# Editing an antibody against a Streptomyces helix-turn-helix protein

A methionine marked the binding site on the target, a helix-turn-helix domain-containing protein from Streptomyces. The starting antibody Fv both rested against its side chain and hydrogen-bonded to its backbone.

Target sequence: MSIRLRTDAFRELAQTHGHLTMQQQATAAGLGIGTISRLRSGEPAGQRAVAALLTVYGVEFDDLFQVTATVPAPRKPVAV

Starting antibody: VH: DVQLQESGPSLVKPSQTLSLTCSVTGDSITSGDWSWIRKFPGNRLEYMGYVADDGTTEYNPSLKSRISITRDTSKNQYYLDLNSVTTEDTATYYCANLHIGYWGQGTLVTVSA VL: DIVLTQSPATLSVTPGNSVSLSCRASQSVDDDLHWYQQKSHESPRLLIKYADKLLSGIPSRFRGRGRGTRFRLSINSVETEDFGMYFCQQSYGDNITFGGGTKLEIK

Predicted starting complex, target first:
Amino acid sequence: MSIRLRTDAFRELAQTHGHLTMQQQATAAGLGIGTISRLRSGEPAGQRAVAALLTVYGVEFDDLFQVTATVPAPRKPVAV
Amino acid sequence: DVQLQESGPSLVKPSQTLSLTCSVTGDSITSGDWSWIRKFPGNRLEYMGYVADDGTTEYNPSLKSRISITRDTSKNQYYLDLNSVTTEDTATYYCANLHIGYWGQGTLVTVSA
Amino acid sequence: DIVLTQSPATLSVTPGNSVSLSCRASQSVDDDLHWYQQKSHESPRLLIKYADKLLSGIPSRFRGRGRGTRFRLSINSVETEDFGMYFCQQSYGDNITFGGGTKLEIK
Repeated sequence: MSIRLRTDAFRELAQTHGHLTMQQQATAAGLGIGTISRLRSGEPAGQRAVAALLTVYGVEFDDLFQVTATVPAPRKPVAV
Repeated sequence: DVQLQESGPSLVKPSQTLSLTCSVTGDSITSGDWSWIRKFPGNRLEYMGYVADDGTTEYNPSLKSRISITRDTSKNQYYLDLNSVTTEDTATYYCANLHIGYWGQGTLVTVSA
Repeated sequence: DIVLTQSPATLSVTPGNSVSLSCRASQSVDDDLHWYQQKSHESPRLLIKYADKLLSGIPSRFRGRGRGTRFRLSINSVETEDFGMYFCQQSYGDNITFGGGTKLEIK
């Protein structure tokens, strides 16, 4: 069991809160840019990251996160 | 749907303030982030800044000392003021909502003595 | 600022052939790379968000790929309506930046 970010919902929330760039999103949440990057790629979220993002965007857990029983699908391949 | 339209003078003298208006229809400017972008001769695009749904602003650091973006929610308009212009500020100015990908038609502003 | 370098500057193609346009970032931008088309006398039109997500209404002959520092926009079987300028844009760093553009023109 792991907590995963709903990446599309997060991108919409960030945009509506004036956090147009990943750096702005990281700064607003008090998280590292690498942490935001890993969350958006589907890596498990820790309690600190969950609390930070729910607080910043003022939403409910199910609006921004989901609980999964398995590892998410592989990240998008790099094009040449 | 959402439409953006720039208006303002096409000619500004050096050292003056360039002032433009973006009129938005089809959505409220309190619903999203609203940007200014300019295109120089030679097709170079430069992001200038935005005003957010709550009225906060973020600016391109290279312009921060002389740019101001404001809004009037009752008119559904937002504005660009660029102080102390030089001929290097000659460009086509666009207002845009980058999230939904909608841009105005653009307005050419020439800075010339 | 993150510099986006687009190549080639100009690409000449006969309609019906396929092309690939390159955008290279000076540092990783993850998948925060977007593609625009701008035809003569028109505003920029957003084609692809987040490297590979095609916007509604954009023909399926357009395809984006990439992550990190290297990105490509492919157009399969170019049509006459596709000629114009193509720009990449990143939203990763503190400041949004655009590439210098690739002009797609008829051969």

All structures and binding changes described here were computed, not observed. Numbering is sequential along each chain; antibody residues are labelled heavy or light, and the rest belong to the target.

Initially, light S91 and light Y92 held the backbone of M22 and Q23, light D31 and light D32 paired with target arginines, and the heavy chain met the loop containing G18 and L20. Each trial was compared with the baseline, the best design up to that point.

## Trial 1: heavy D33E/light D94Q

The heavy D33E/light D94Q variant was predicted to be the stronger binder and became the baseline. Longer by one methylene, heavy E33 reached Q15 while keeping its contacts with G18 and L20. Light Q94 only grazed Q23, where the aspartate had packed. Either edit could have supplied the gain.

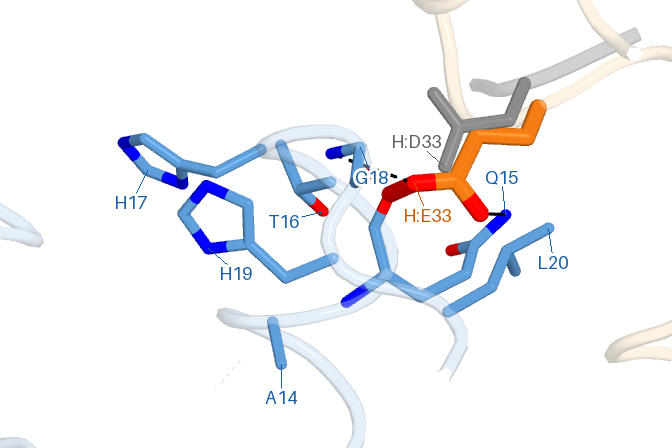
Heavy D33E beside target A14 through L20, with the old side chain gray, the new one orange and the target blue. Dashes in these pictures mark polar contacts in a single prediction; only those that persist from model to model count as bonds in the text.

## Trial 2: heavy E33Q

Swapping in heavy E33Q strengthened predicted binding, and the edit was kept. The side chain retained its packing, but its hydrogen bond moved from the backbone of G18 to that of Q15. An amide can donate to a backbone carbonyl, as a charged carboxylate cannot, which may have suited a side chain of this length.

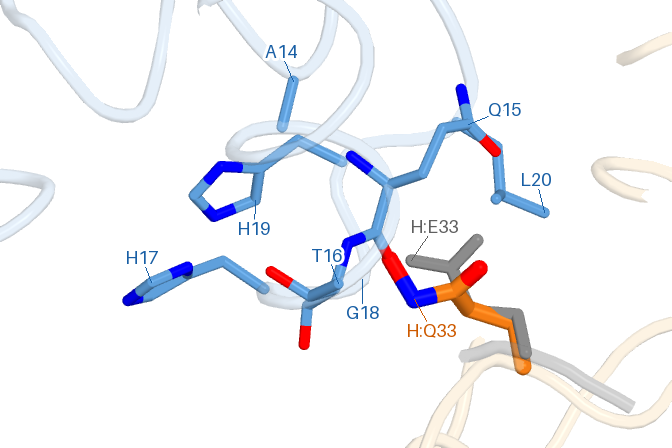
Heavy E33Q near target Q15, G18 and L20.

## Trial 3: heavy I100N

With heavy I100N in place, the antibody was predicted to underperform the baseline, which stood. Neither side chain touched the target steadily. A salt bridge between light D30 and R40 disappeared, but nothing at the edited position explained the decline.

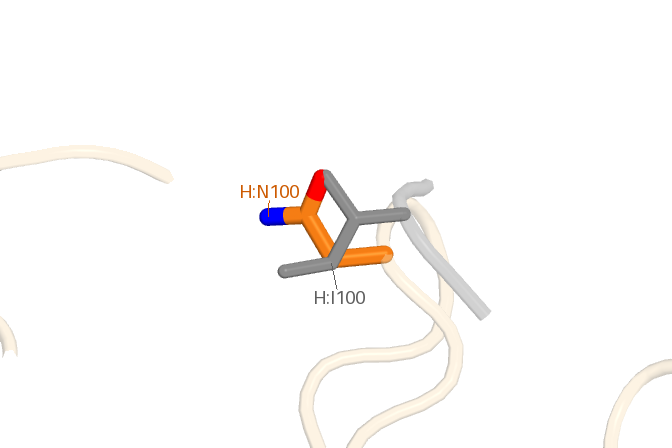
Heavy I100N, with no target residue close enough to draw.

## Trial 4: heavy D53N

Heavy D53N raised computed affinity and was carried forward. The aspartate had merely brushed T16, whereas the asparagine hydrogen-bonded to its backbone. Carbonyls near the end of a helix often lack partners, so a donor probably fitted better than an acid.

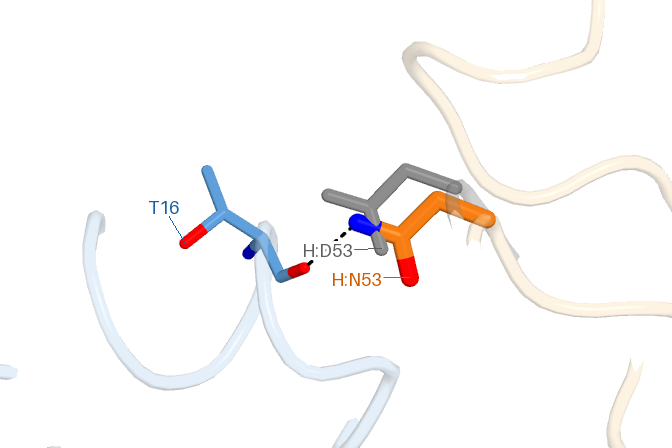
Heavy D53N beside target T16.

## Trial 5: heavy Q33H and light D31W/D32V/K53D

The model estimated that heavy Q33H with light D31W/D32V/K53D greatly diminished binding, and the set was dropped. Light W31 lay against M22, S37, R40 and S41, but the salt bridges from light positions 31 and 32 were gone, and light D53 found no steady partner. Heavy H33 bonded to Q15 but gave up the backbone bonds to Q15 and T16, and the antibody shifted. Added nonpolar surface apparently could not repay the polar losses.

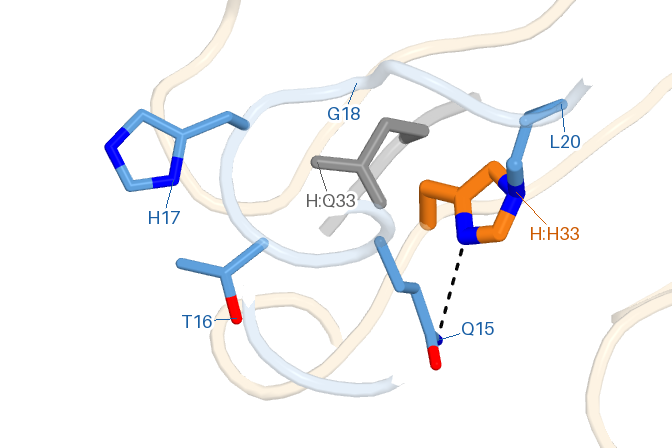
Heavy Q33H near target Q15, T16 and L20.

## Trial 6: heavy Y50M and light D32E/Y92R

According to the model, heavy Y50M with light D32E/Y92R likely weakened binding severely, so the baseline stayed. No reliable pose emerged from which to read new contacts. Previously, heavy Y50 had touched G18 and L20, light D32 had paired with R40, and light Y92 had covered M22 and I33. Placing an arginine near R40 may have contributed.

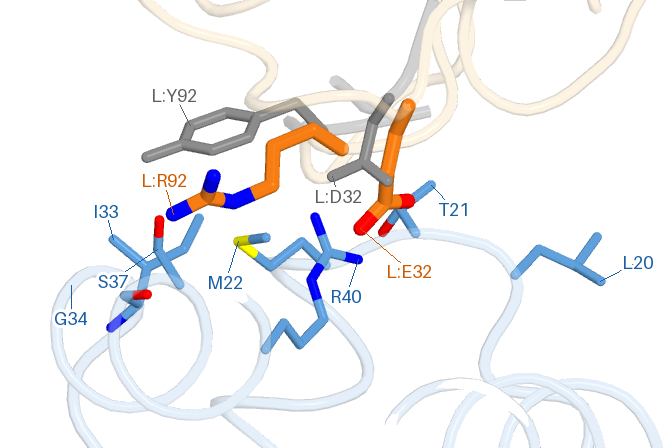
Light D32E/Y92R laid onto the baseline pose, near target M22, I33 and R40.

## Trial 7: heavy Q33D

The heavy Q33D variant was predicted to bind about as well as the baseline, and glutamine was retained. Aspartate kept only the packing against L20, losing the backbone bonds to Q15 and T16. The contacts did not explain the tie, which argued against a simple penalty for negative charge here.

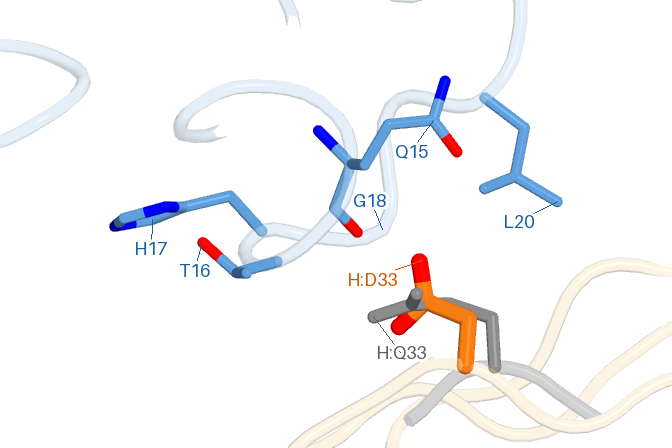
Heavy Q33D near target Q15, T16 and L20.

## Trial 8: light D32N/S91K

Introducing light D32N/S91K left a far weaker predicted binder, which had no dependable pose and was discarded. Light D32 had paired with R40, while light S91 had sat against T21 and bonded to the M22 backbone. Neutralizing the acid and adding a long, positive lysine plausibly upset both charge balance and fit.

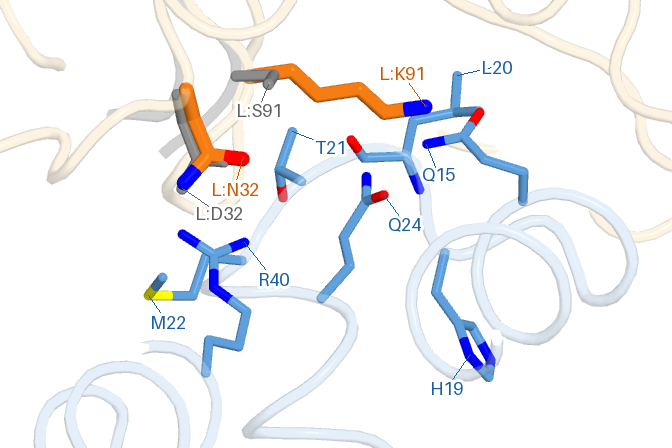
Light D32N/S91K laid onto the baseline pose, near target T21, M22 and R40.

## Trial 9: heavy H99T/light G93S

Carrying heavy H99T/light G93S, the antibody fell short of the baseline in predicted binding, and neither edit was kept. Heavy T99 still touched Q15 but lacked the histidine's hydrogen bond, and light S93 lost the glycine's backbone bond to T21. Glycine may have allowed a loop shape less accessible to serine, though the edits were not separated.

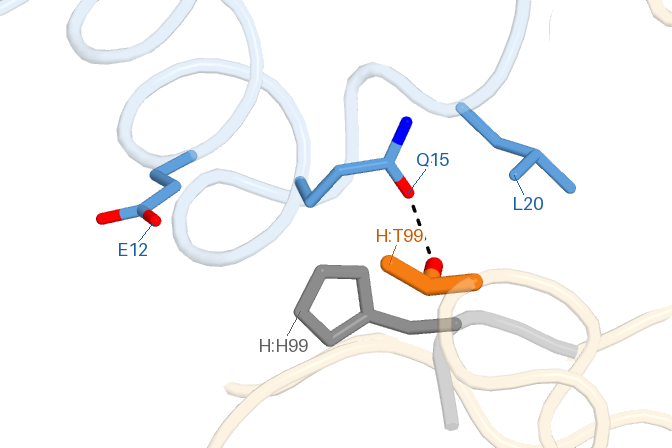
Heavy H99T near target E12, Q15 and L20.

## Trial 10: heavy H99G/I100N

Heavy H99G/I100N raised predicted affinity and entered the baseline. Both new residues only skimmed Q15, and the histidine's hydrogen bond vanished. Elsewhere, heavy Y50 released G18 and L20, while heavy G32 bonded to the T16 backbone and heavy Q33 to Q24 and the G18 backbone. Since heavy I100N alone had been unfavorable, removing the histidine probably let the loops resettle.

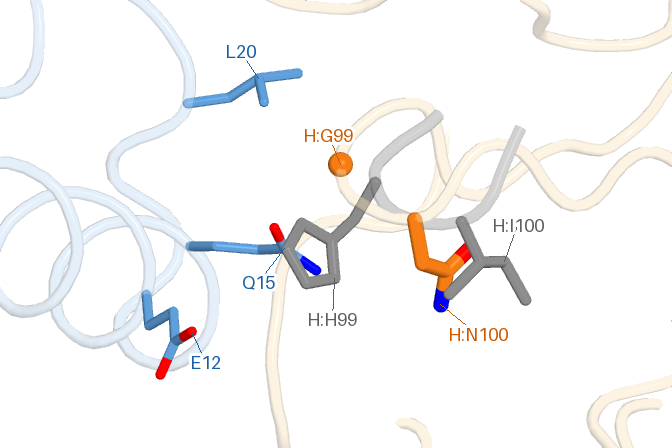
Heavy H99G/I100N near target E12, Q15 and L20.

## Trial 11: heavy A52N/E58G and light Y92L

The model estimated that heavy A52N/E58G with light Y92L boosted binding, and all three were adopted. Heavy N52 bonded to the backbone of G18, a residue alanine had scarcely reached, and heavy G58 gave up only a glancing contact with Q24. Light L92 lost I33 but kept its packing on M22 and bonded to the backbone of both M22 and Q23. Heavy N100 also gained a bond to Q15. The added hydrogen bonds may together have outweighed the losses, which included the light D30 bridge to R40.

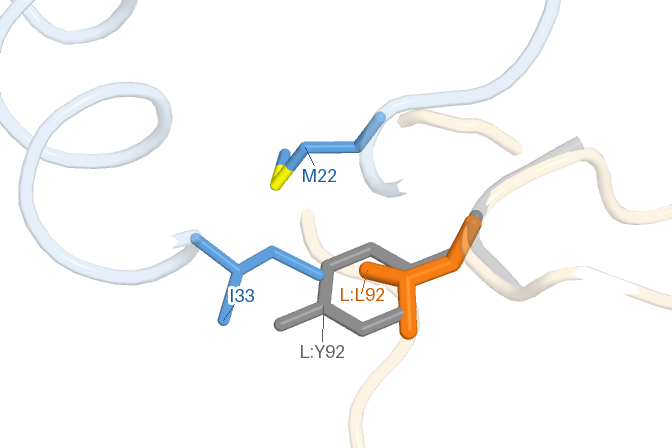
Light Y92L beside target M22 and I33.

## Trial 12: light D30G/Y50F

By the model's account, light D30G/Y50F likely reduced binding sharply, and the pair was rejected. Light G30 lost the aspartate's packing on M22 and hydrogen bond to S37, whereas light F50 leaned on R11 as tyrosine had. This pointed toward the glycine, without excluding a role for the missing hydroxyl.

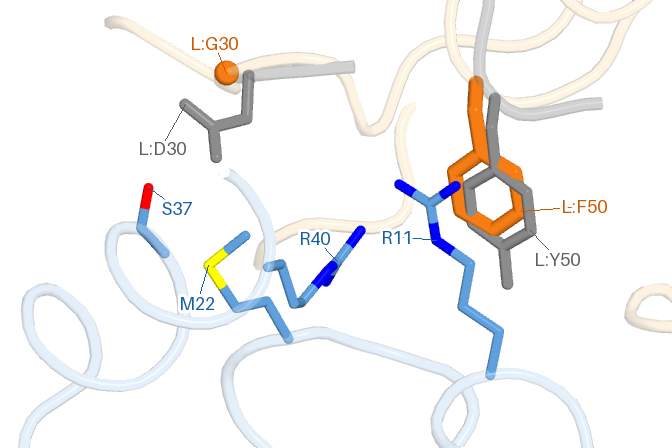
Light D30G/Y50F near target R11, M22, S37 and R40.

## Trial 13: heavy S31T/T56S and light D52S/N95P

The variant combining heavy S31T/T56S with light D52S/N95P was the stronger predicted binder and replaced the baseline. With its extra methyl, heavy T31 settled against T16, which serine had only brushed. The other three positions made no steady target contact before or after. Elsewhere, salt bridges formed from light D30 to R40 and light K53 to D8, perhaps through indirect changes in loop shape or local charge.

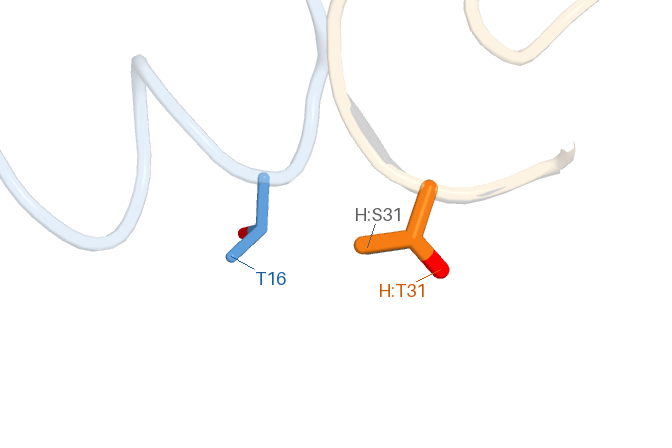
Heavy S31T beside target T16.

## Trial 14: heavy Y50L/N53D

Swapping in heavy Y50L/N53D left predicted binding much weaker, and the baseline held. Heavy Y50 had hydrogen-bonded to Q24, which a leucine side chain cannot do, and heavy N53 had rested on H17. The new pose was too uncertain to interpret, although trial 4 suggested that the returning aspartate bore some of the cost.

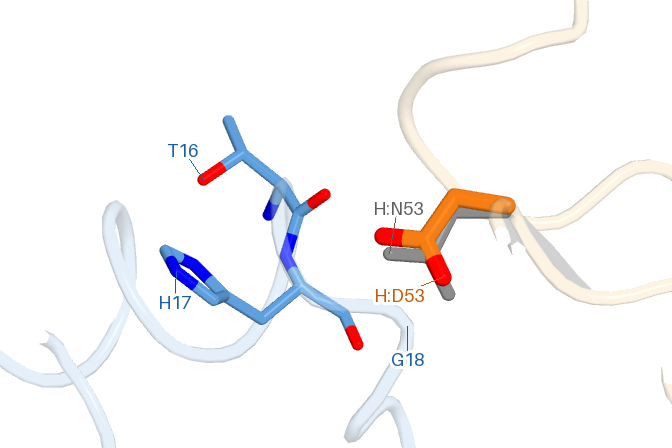
Heavy N53D laid onto the baseline pose, near target T16, H17 and G18.

## Trial 15: heavy T31V and light D31E/D32N

With heavy T31V and light D31E/D32N, the antibody fell far below the baseline in computed binding and was set aside. No trustworthy pose was found. Heavy T31 had touched T16, light D31 had bridged R11 and R40, and light D32 had met M22 and R40. Lengthening one acid and neutralizing its neighbor may have disrupted that network.

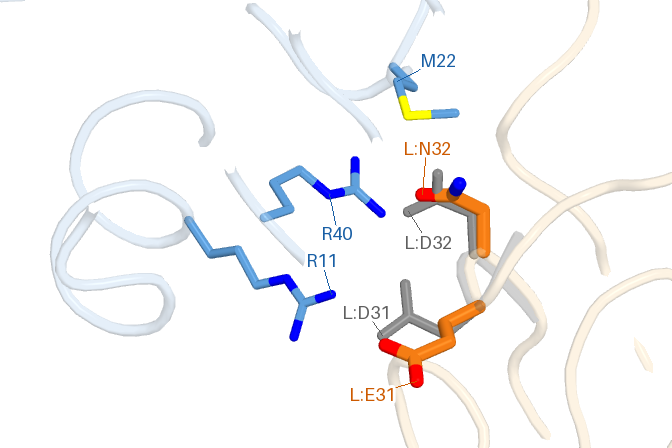
Light D31E/D32N laid onto the baseline pose, near target R11, M22 and R40.

## The final design and the target's preferences

The best design came from trial 13. It was predicted to bind far better than the starting antibody, with a confidently modelled interface.

Final antibody: VH: DVQLQESGPSLVKPSQTLSLTCSVTGDSITTGQWSWIRKFPGNRLEYMGYVNNDGSTGYNPSLKSRISITRDTSKNQYYLDLNSVTTEDTATYYCANLGNGYWGQGTLVTVSA VL: DIVLTQSPATLSVTPGNSVSLSCRASQSVDDDLHWYQQKSHESPRLLIKYASKLLSGIPSRFRGRGRGTRFRLSINSVETEDFGMYFCQQSLGQPITFGGGTKLEIK

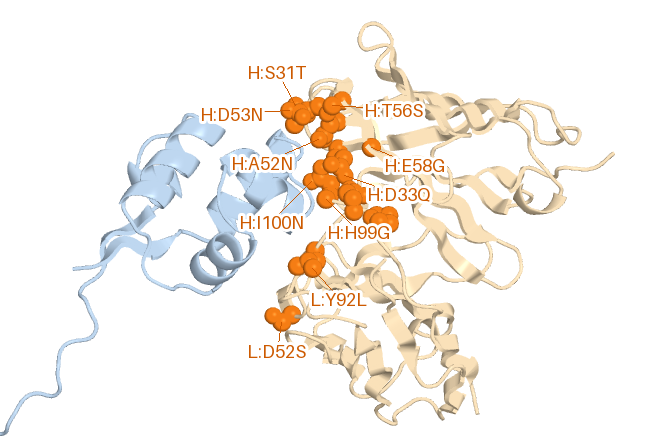
The final complex, with the target pale blue, the antibody pale orange and side chains that differ from the start as orange spheres.

On the light chain, the predictions favored aspartates at positions 30 to 32, facing R11, S37 and R40. Every variant that altered one fared far worse, though always alongside other edits. They also favored a small serine at light 91 and a nonpolar leucine or tyrosine at light 92 for backbone pairing around M22, with light I96 against L20 and T21. Variants with long, positive side chains at light 91 or 92 did poorly.

On the heavy chain, the predictions favored neutral polar groups facing Q15 through G18 and Q24: threonine at 31, glutamine at 33 (where aspartate had tied in one setting), tyrosine at 50, and asparagines at 52 and 53. Asparagine at heavy 100 was favored only alongside glycine at heavy 99. The changes to avoid, as far as the predictions showed, were an acid at heavy 53 and combinations that removed heavy Y50 or disturbed the light chain's aspartates.